Side-chain changes in a minibinder against a bacterial four-helix bundle protein

The site on this target, a bacterial four-helix bundle protein, poses a problem of mixed chemistry. Leucine, isoleucine and aromatic side chains lie among amides and charged groups, so a binder must cover nonpolar surface while leaving polar groups access to water or a hydrogen-bonding partner. All structures here are predicted, and effects on binding are computed from their interfaces, not measured.

Target sequence: MTKSNYDLEKRTTEFSEDMIVFLKTIKKDMINMPLISQLIRSATSIGANYFEANGACSQKDFKNKIAICKKEARETKYWLQLIAKSNPDEKEKCLKFWKEAQELTLIFSKIIITIDKK

Starting binder sequence: SEEEVEELKEEFAEAIAKLKEVLKNAKEPNEEAAEELADIWSDIVDIAERLVEILEAGGDFTEEDEEFLETLLKYKYFVQELIFRFIIFLTQ

Predicted complex (target, then binder):
Amino acid sequence: MTKSNYDLEKRTTEFSEDMIVFLKTIKKDMINMPLISQLIRSATSIGANYFEANGACSQKDFKNKIAICKKEARETKYWLQLIAKSNPDEKEKCLKFWKEAQELTLIFSKIIITIDKK
Amino acid sequence: SEEEVEELKEEFAEAIAKLKEVLKNAKEPNEEAAEELADIWSDIVDIAERLVEILEAGGDFTEEDEEFLETLLKYKYFVQELIFRFIIFLTQ
């Protein structure tokens, strides 16, 4: 929590790891299974695309990867809303992840704005 | 060409000098320093892109050239993480 606030690679990795642990506790039924699949894909894609951005050799490629990070963070919020609807007892945990995904969305937006000011 | 690569090395040295100056002057995260770091980041990325273009056009790929590209990417990442730390600090 403390160190990860200032290390974006670690922060996105921890988000993915915490999400995996959380989703393992959700009941596996015919409604939840497709939602879990979508949520884990979008949540882990945030960190995966940020990791890809770290190796980009052009500004265009970097910005494209960050834009994808932002998109996946926004999509993660949507799936969390559906998981919370389907699993009311998990609403507080979903809100915690939703707030982190929202913060990540804002951070990626600011990164793009800061780099584009050139 | 070797001359083009040497020009890139000189540009990189200038970018590193700017980086050292920004870090020396910025006692704590601020928006101006974040923008200066973004400029430096952009310079390093542009150098890396031009190096790749030169090496692909020339067909030659020496161990020294690979080490230079690796160094550029390491500094790109370092400056990138500094920018993000400043942004996170400033948005809290």
């Amino acid at each position: 929590m403390t160190k990860s606030n200032y290390d974006l690679e670690k922060r996105t990795t921890e988000f993915s790891e915490d999400m995996i642990v959380f989703l393992k506790t959700i009941k596996k039924d015919m409604i939840n299974m497709p939602l879990i699949s979508q949520l884990i894909r979008s949540a882990t894609s945030i960190g995966a695309n940020y990791f890809e951005a770290n190796g980009a050799c052009s500004q265009k490629d970097f910005k494209n990867k960050i834009a994808i990070c932002k998109k996946e963070a926004r999509e993660t919020k949507y799936w969390l809303q559906l998981i919370a609807k389907s699993n009311p007892d998990e609403k507080e945990k979903c809100l915690k992840f939703w707030k982190e995904a929202q913060e990540l969305t804002l951070i990626f937006s600011k990164i793009i704005i800061t780099i584009d000011k050139k | 060409s070797e001359e083009e690569v040497e020009e890139l090395k000189e540009e990189f040295a200038e970018a590193i000098a700017k980086l050292k100056e920004v870090l020396k002057n910025a006692k704590e995260p601020n928006e101006e320093a974040a923008e200066e770091l973004a400029d430096i980041w952009s310079d390093i990325v542009d150098i890396a892109e031009r190096l790749v273009e030169i090496l692909e056009a020339g067909g030659d790929f020496t161990e020294e050239d690979e080490e230079f590209l690796e160094t550029l990417l390491k500094y790109k990442y370092f400056v990138q993480e500094l920018i993000f730390r400043f942004i996170i600090f400033l948005t809290q």

The 92-residue binder meets the target mainly through helices 2 and 3. Each mutant is made from, and compared with, the running best, initially the starting design. All changes are in the binder, and target residues are identified as such.

The first mutant carries W41R and E49Q in helix 2, where Trp41 rests against target Gln59, Phe62 and Ile115, and Glu49 against target Ser58. It ranks far worse, and no reliable complex is predicted. A charge beside nonpolar side chains may be costly, although the two changes cannot be separated.

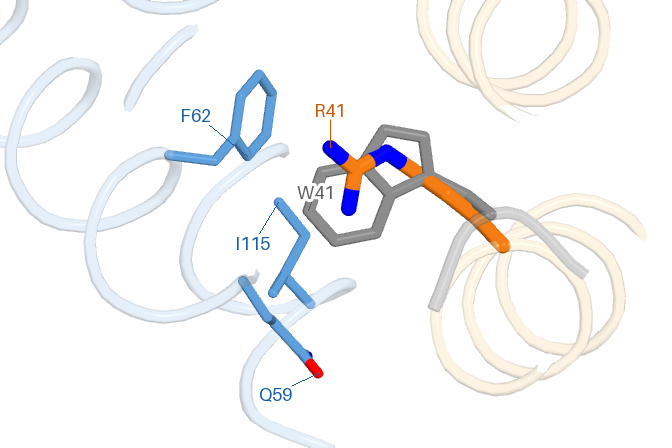
W41R beside target Gln59, Phe62 and Ile115, with the old side chain gray, the new one orange and target residues blue. Here and below, any dashes link polar atoms that lie close in one sampled model; a bond that most other predictions lack is treated as absent in the text.

In helix 3, I83V shortens a residue that grazes target Thr114, while F84W enlarges a ring lying against target Leu8. Predicted affinity decreases sharply, leaving the binder's placement uncertain. The indole may be too large for the space around target Leu8.

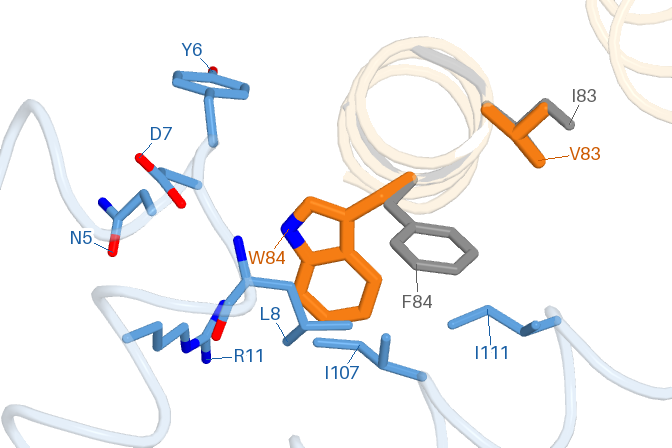
F84W and I83V, laid onto the earlier pose, near target Tyr6, Leu8, Ile107 and Ile111.

A34G and E35K alter helix 2, where Ala34 brushes target Thr114 and Glu35 forms a salt bridge with target Lys117. The ranking is essentially unchanged, and neither change is kept. Gly34 retains the marginal contact, Lys35 finds no lasting partner, and binder Ile83 settles against target Thr114. The salt bridge appears dispensable.

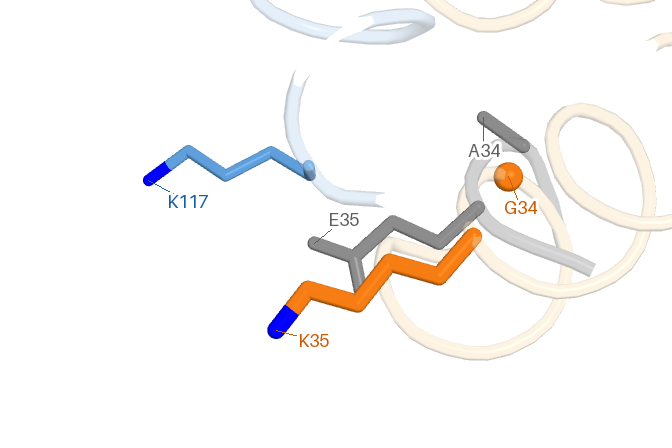
A34G and E35K with target Lys117.

W41D replaces the ring contacting target Gln59, Phe62 and Ile115, and I87E replaces a helix 3 side chain contacting target Lys110 and Ile111. This mutant scores far below the running best and has no dependable pose. Either carboxylate would probably have to shed water against nonpolar surface.

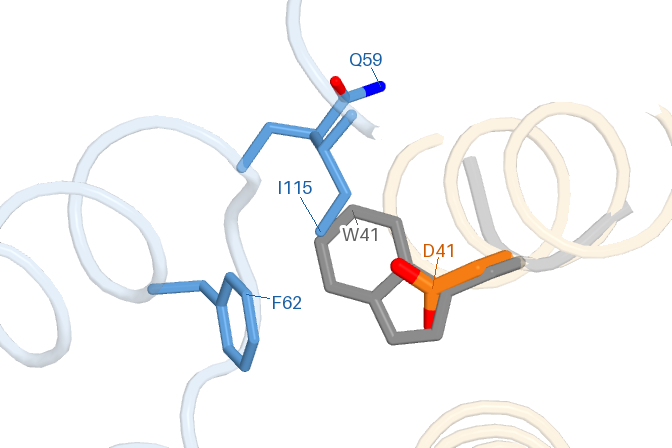
W41D, laid onto the earlier pose, with target Gln59, Phe62 and Ile115.

D39E and D43E each add a methylene to a helix 2 aspartate that only just reaches target Lys118. Together they are predicted to impair binding severely, and no clear binding mode emerges. The original light contacts do not explain so large an effect.

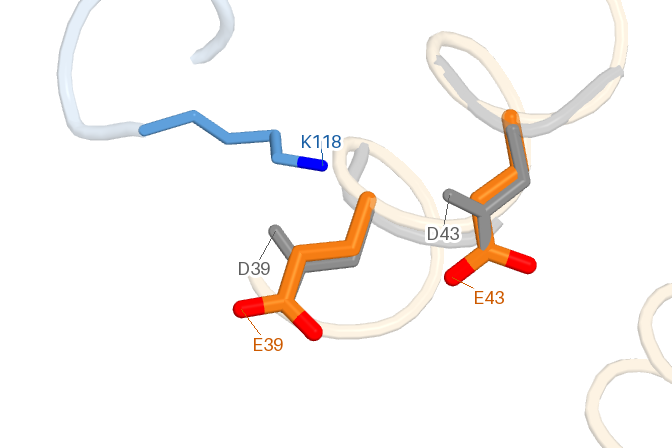
D39E and D43E, superimposed on the earlier pose, near target Lys118.

The next mutant combines S42M and Y77M. Ser42 in helix 2 touches target Lys118, while Tyr77 in helix 3 hydrogen-bonds to target Glu9 and leans on target Asn54. It ranks much worse, with no trustworthy complex. Methionine cannot reproduce the tyrosine's hydrogen bond, though added bulk at binder position 42 could also contribute.

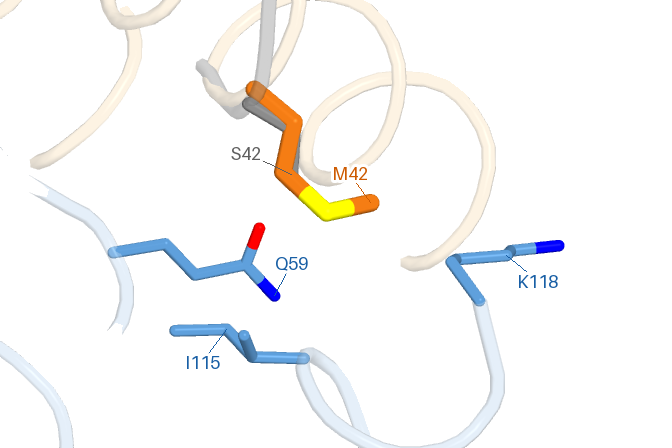
S42M with target Gln59, Ile115 and Lys118.

E35D shortens the partner of target Lys117, and Y77N replaces the ring beside target Glu9 and Asn54. Predicted affinity decreases greatly, and the pose is unresolved. Because an earlier mutant tolerates charge reversal at binder position 35, suspicion falls on Asn77, which may be too short to reach the tyrosine's partners.

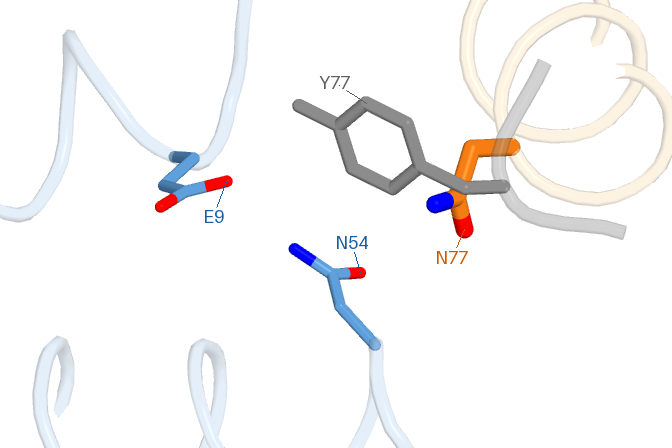
Y77N with target Glu9 and Asn54.

E36Q neutralizes a helix 2 residue with no persistent target contact, and F84V shrinks the side chain on target Leu8. The mutant scores above the starting design and becomes the running best. Val84 still meets target Leu8, and Gln36 remains unengaged. Binder Ala38 gains contact with target Ile115, and binder Lys76 trades a hydrogen bond to the backbone of target Ala53 for one to target Ala56. Binder Asp46 and Leu73 lose target Gln59 and Cys57, respectively. The compact valine plausibly lets the helices reseat, although its effect is not isolated.

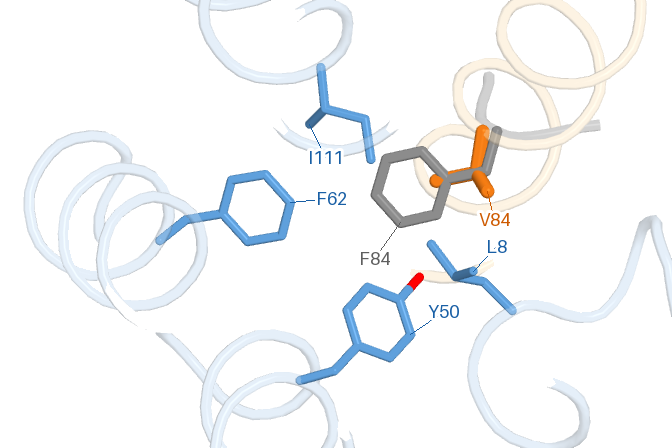
F84V among target Leu8, Tyr50, Phe62 and Ile111.

R85P and Q92S both alter partners of target Tyr6, which touches Arg85 in helix 3 and hydrogen-bonds to the binder's terminal Gln92. The pair ranks far worse and yields no credible pose. Proline probably distorts the helix, and serine may lack the reach of glutamine.

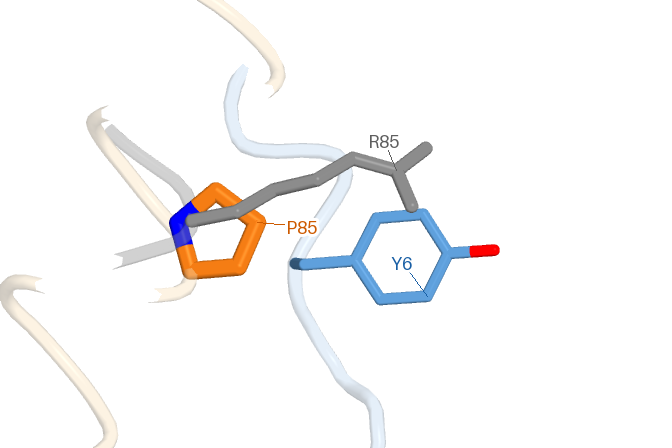
R85P beside target Tyr6.

A34D puts a charge where alanine earlier skims target Thr114, and K76F removes the helix 3 amine bonded to the backbone of target Ala56. A large decrease in predicted affinity follows, with no well-defined complex. The inability of the phenyl ring to donate that hydrogen bond is one possible cause.

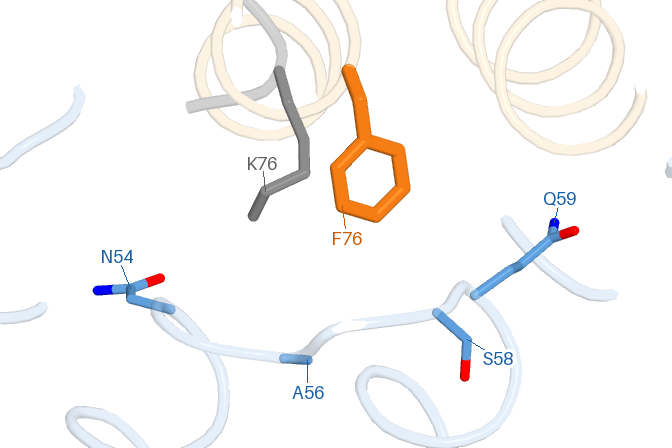
K76F near target Asn54, Ala56, Ser58 and Gln59.

E14A changes a helix 1 residue outside the interface, while Q80G deletes a helix 3 side chain that hydrogen-bonds to target Asn54 and lies against target Phe62. The mutant scores below the running best. Neither new residue holds a target contact, although binder Tyr77 gains packing against target Glu9. The lost glutamine contacts and glycine's low helix propensity are likely reasons.

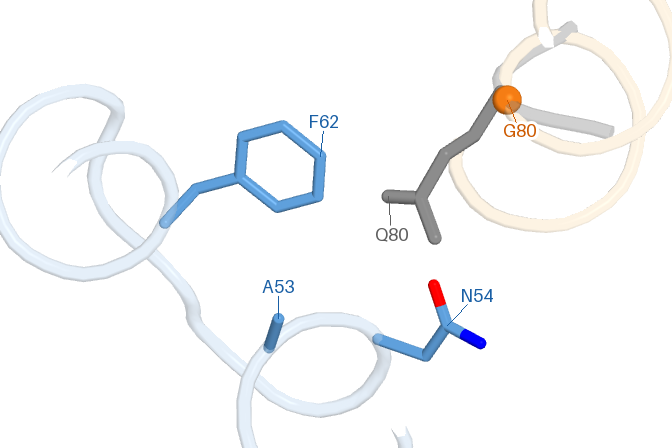
Q80G with target Ala53, Asn54 and Phe62.

W41F and I87F introduce two phenyl rings. Trp41 covers target Gln59, Phe62 and Ile115, and Ile87 now nestles among target Lys110, Ile111 and Thr114. The changes are predicted to impair binding strongly, and the binder cannot be placed reliably. Both sites stay hydrophobic, which suggests that shape, or the indole's hydrogen-bond donor, matters.

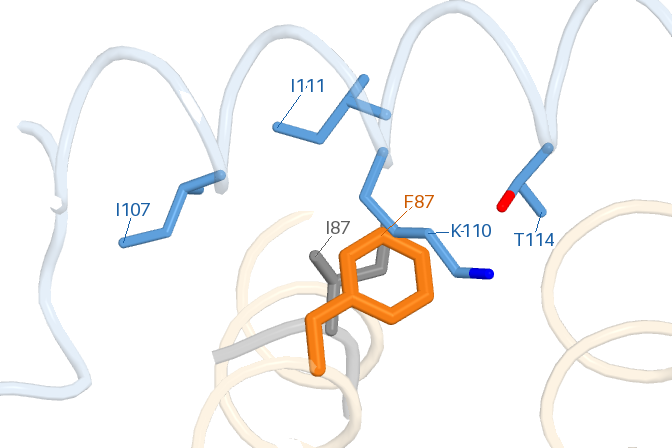
I87F among target Ile107, Lys110, Ile111 and Thr114.

V84D replaces the valine against target Leu8, and Q92F replaces the amide bonded to target Tyr6. This mutant ranks much worse, without a convincing pose. Burying aspartate against leucine is probably unfavorable, and losing the terminal hydrogen bond may add to the cost.

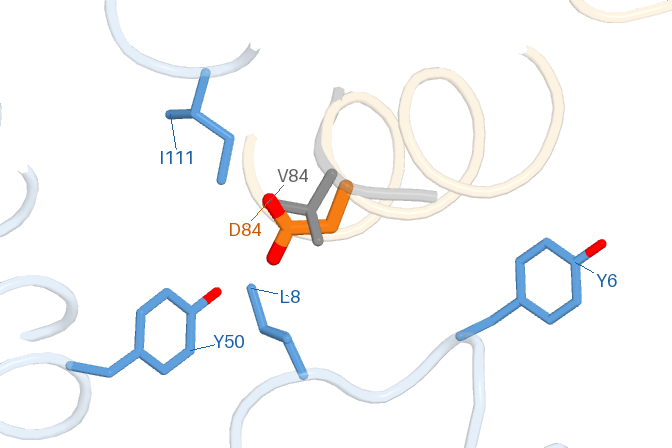
V84D, laid onto the earlier pose, with target Tyr6, Leu8, Tyr50 and Ile111.

V45A trims a helix 2 residue touching target Ser58, and T91V swaps a hydroxyl for a methyl in helix 3, next to target Ile107. Predicted affinity increases, and both changes are carried forward. Ala45 meets target Gln59, and Val91 spans target Leu106 and Ile107. Binder Asp39 and Ser42 gain contact with target Lys118, and the Ser42 backbone hydrogen-bonds to target Gln59. Valine likely suits the aliphatic patch, while alanine may allow helix 2 a closer approach.

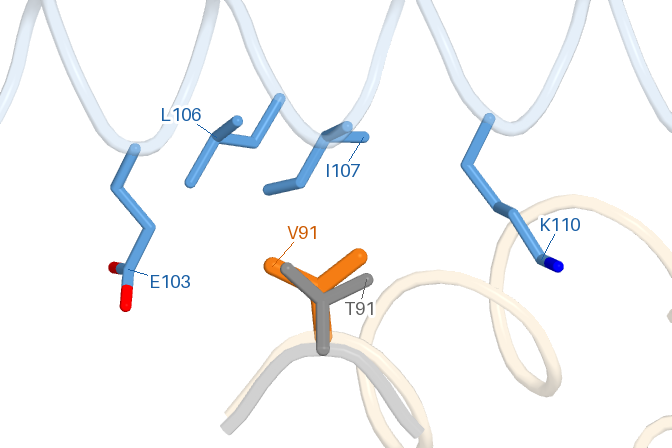
T91V with target Glu103, Leu106, Ile107 and Lys110.

W41M and K76M substitute methionine for the ring on target Gln59, Phe62 and Ile115 and for the lysine bonded to the backbone of target Ala56. The result scores far below the running best, with its docking undetermined. Neither new side chain can donate a hydrogen bond, which may matter in this polar region.

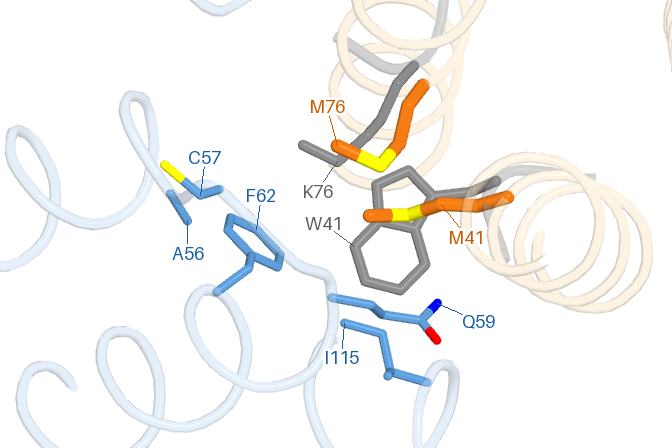
W41M and K76M with target Ala56, Cys57, Gln59, Phe62 and Ile115.

W41H replaces the same tryptophan on target Gln59, Phe62 and Ile115, and R85Y replaces an arginine that by now only grazes target Tyr6. The pair is predicted to improve binding and joins the running best. His41 touches and hydrogen-bonds to target Gln59, while Tyr85 lies against target Met1 and Tyr6. The binder's backbone bond to target Gln59 moves from Ser42 to Ala38, Ser42 loses its other contacts with target Gln59 and Lys118, and binder Lys76 reaches target Cys57. A polar ring facing an amide and an aromatic facing tyrosine could each help. Tryptophan is evidently not essential in this setting.

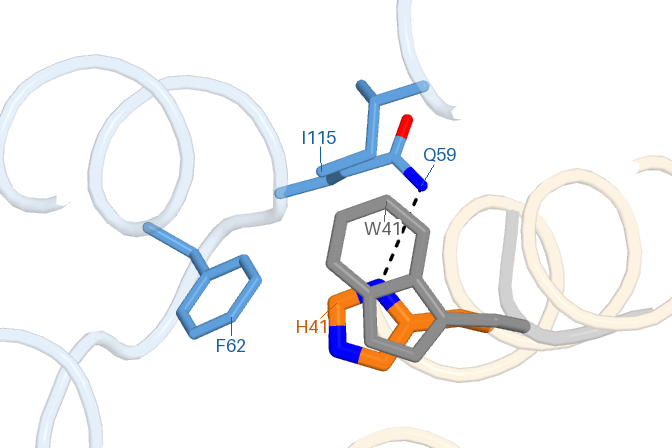
W41H with target Gln59, Phe62 and Ile115.

D39E lengthens a residue that now lacks a stable partner, and V91P replaces the valine against target Leu106, Ile107 and Lys110. Predicted affinity decreases steeply, and no reliable pose remains. Proline may disrupt the end of helix 3, but D39E also appears in an earlier low-ranking mutant and could share responsibility.

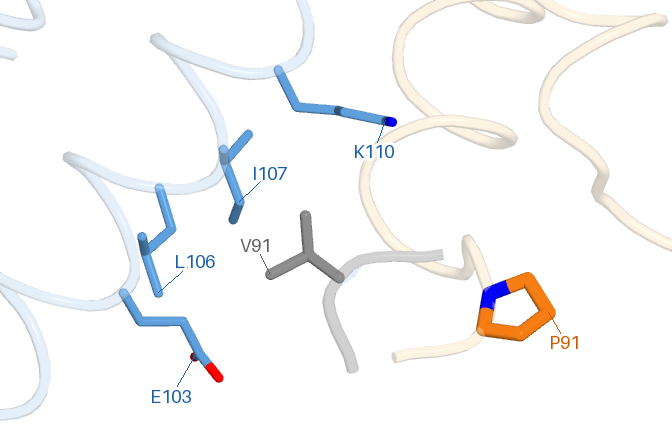
V91P, superimposed on the earlier pose, with target Glu103, Leu106, Ile107 and Lys110.

V52K in helix 2 and E81Q in helix 3 change residues with no consistent target contact in the running best. The mutant ranks better, and both changes are kept. Gln81 hydrogen-bonds to target Asn54, and Lys52 lightly touches target Cys57, against which binder Lys76 no longer packs. The new bond may account for the gain, as may removing a charge that sits near target Asp7 in the starting design.

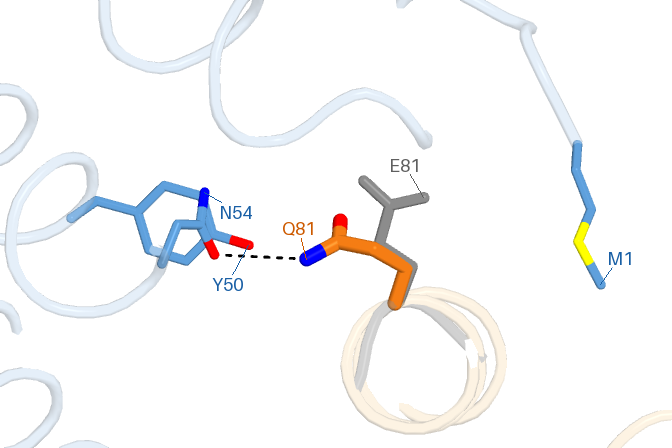
E81Q with target Met1, Tyr50 and Asn54.

N30S in a loop and E70K in helix 3 alter residues that do not steadily engage the target. The mutant scores level with the running best and is not adopted. Binder Ala38 gains contact with target Ile115, but neither new residue finds a partner, consistent with the neutral result.

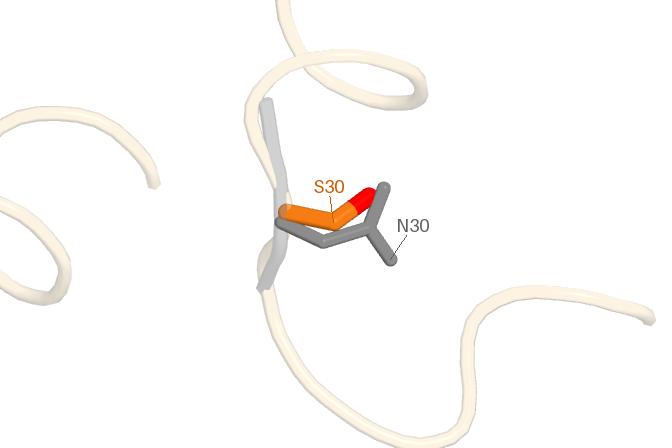
N30S, with no target residue close enough to be drawn.

The overall best design carries E36Q, W41H, V45A, V52K, E81Q, F84V, R85Y and T91V. It ranks far better than the starting design, and its interface is predicted with confidence.

Final binder sequence: SEEEVEELKEEFAEAIAKLKEVLKNAKEPNEEAAEQLADIHSDIADIAERLKEILEAGGDFTEEDEEFLETLLKYKYFVQQLIVYFIIFLVQ

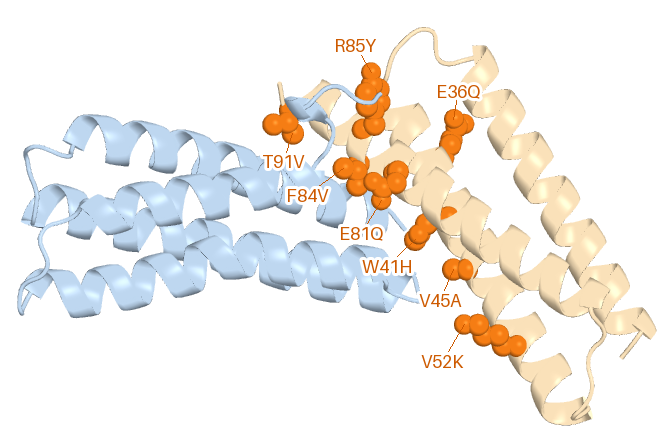
The final complex, with the target pale blue, the binder pale orange and side chains that differ from the start as orange spheres.

For this target, the predictions favor a nonpolar face on binder helix 3. Compact Val84 meets target Leu8, Ile88 meets target Tyr6, Leu8 and Ile107, and Ile87 and Val91 cover the target helix from Leu106 to Thr114. Around target Tyr6 they favor aromatics at binder positions 85 and 89 and a hydrogen-bonding glutamine at 92.

On the polar side, they favor neutral amides at binder positions 80 and 81 and tyrosine at 77 for target Asn54, lysine at 76 for the backbone of target Ala56 and Cys57, and histidine at 41 for target Gln59, with a small residue nearby at 45. Because the changes come in pairs, these individual preferences remain inferences. The predictions argue against proline in helix 3, acidic or bulky aromatic side chains at binder positions 84 and 87, a full charge at 41, and removal of the hydrogen-bonding groups at 76, 80 and 92.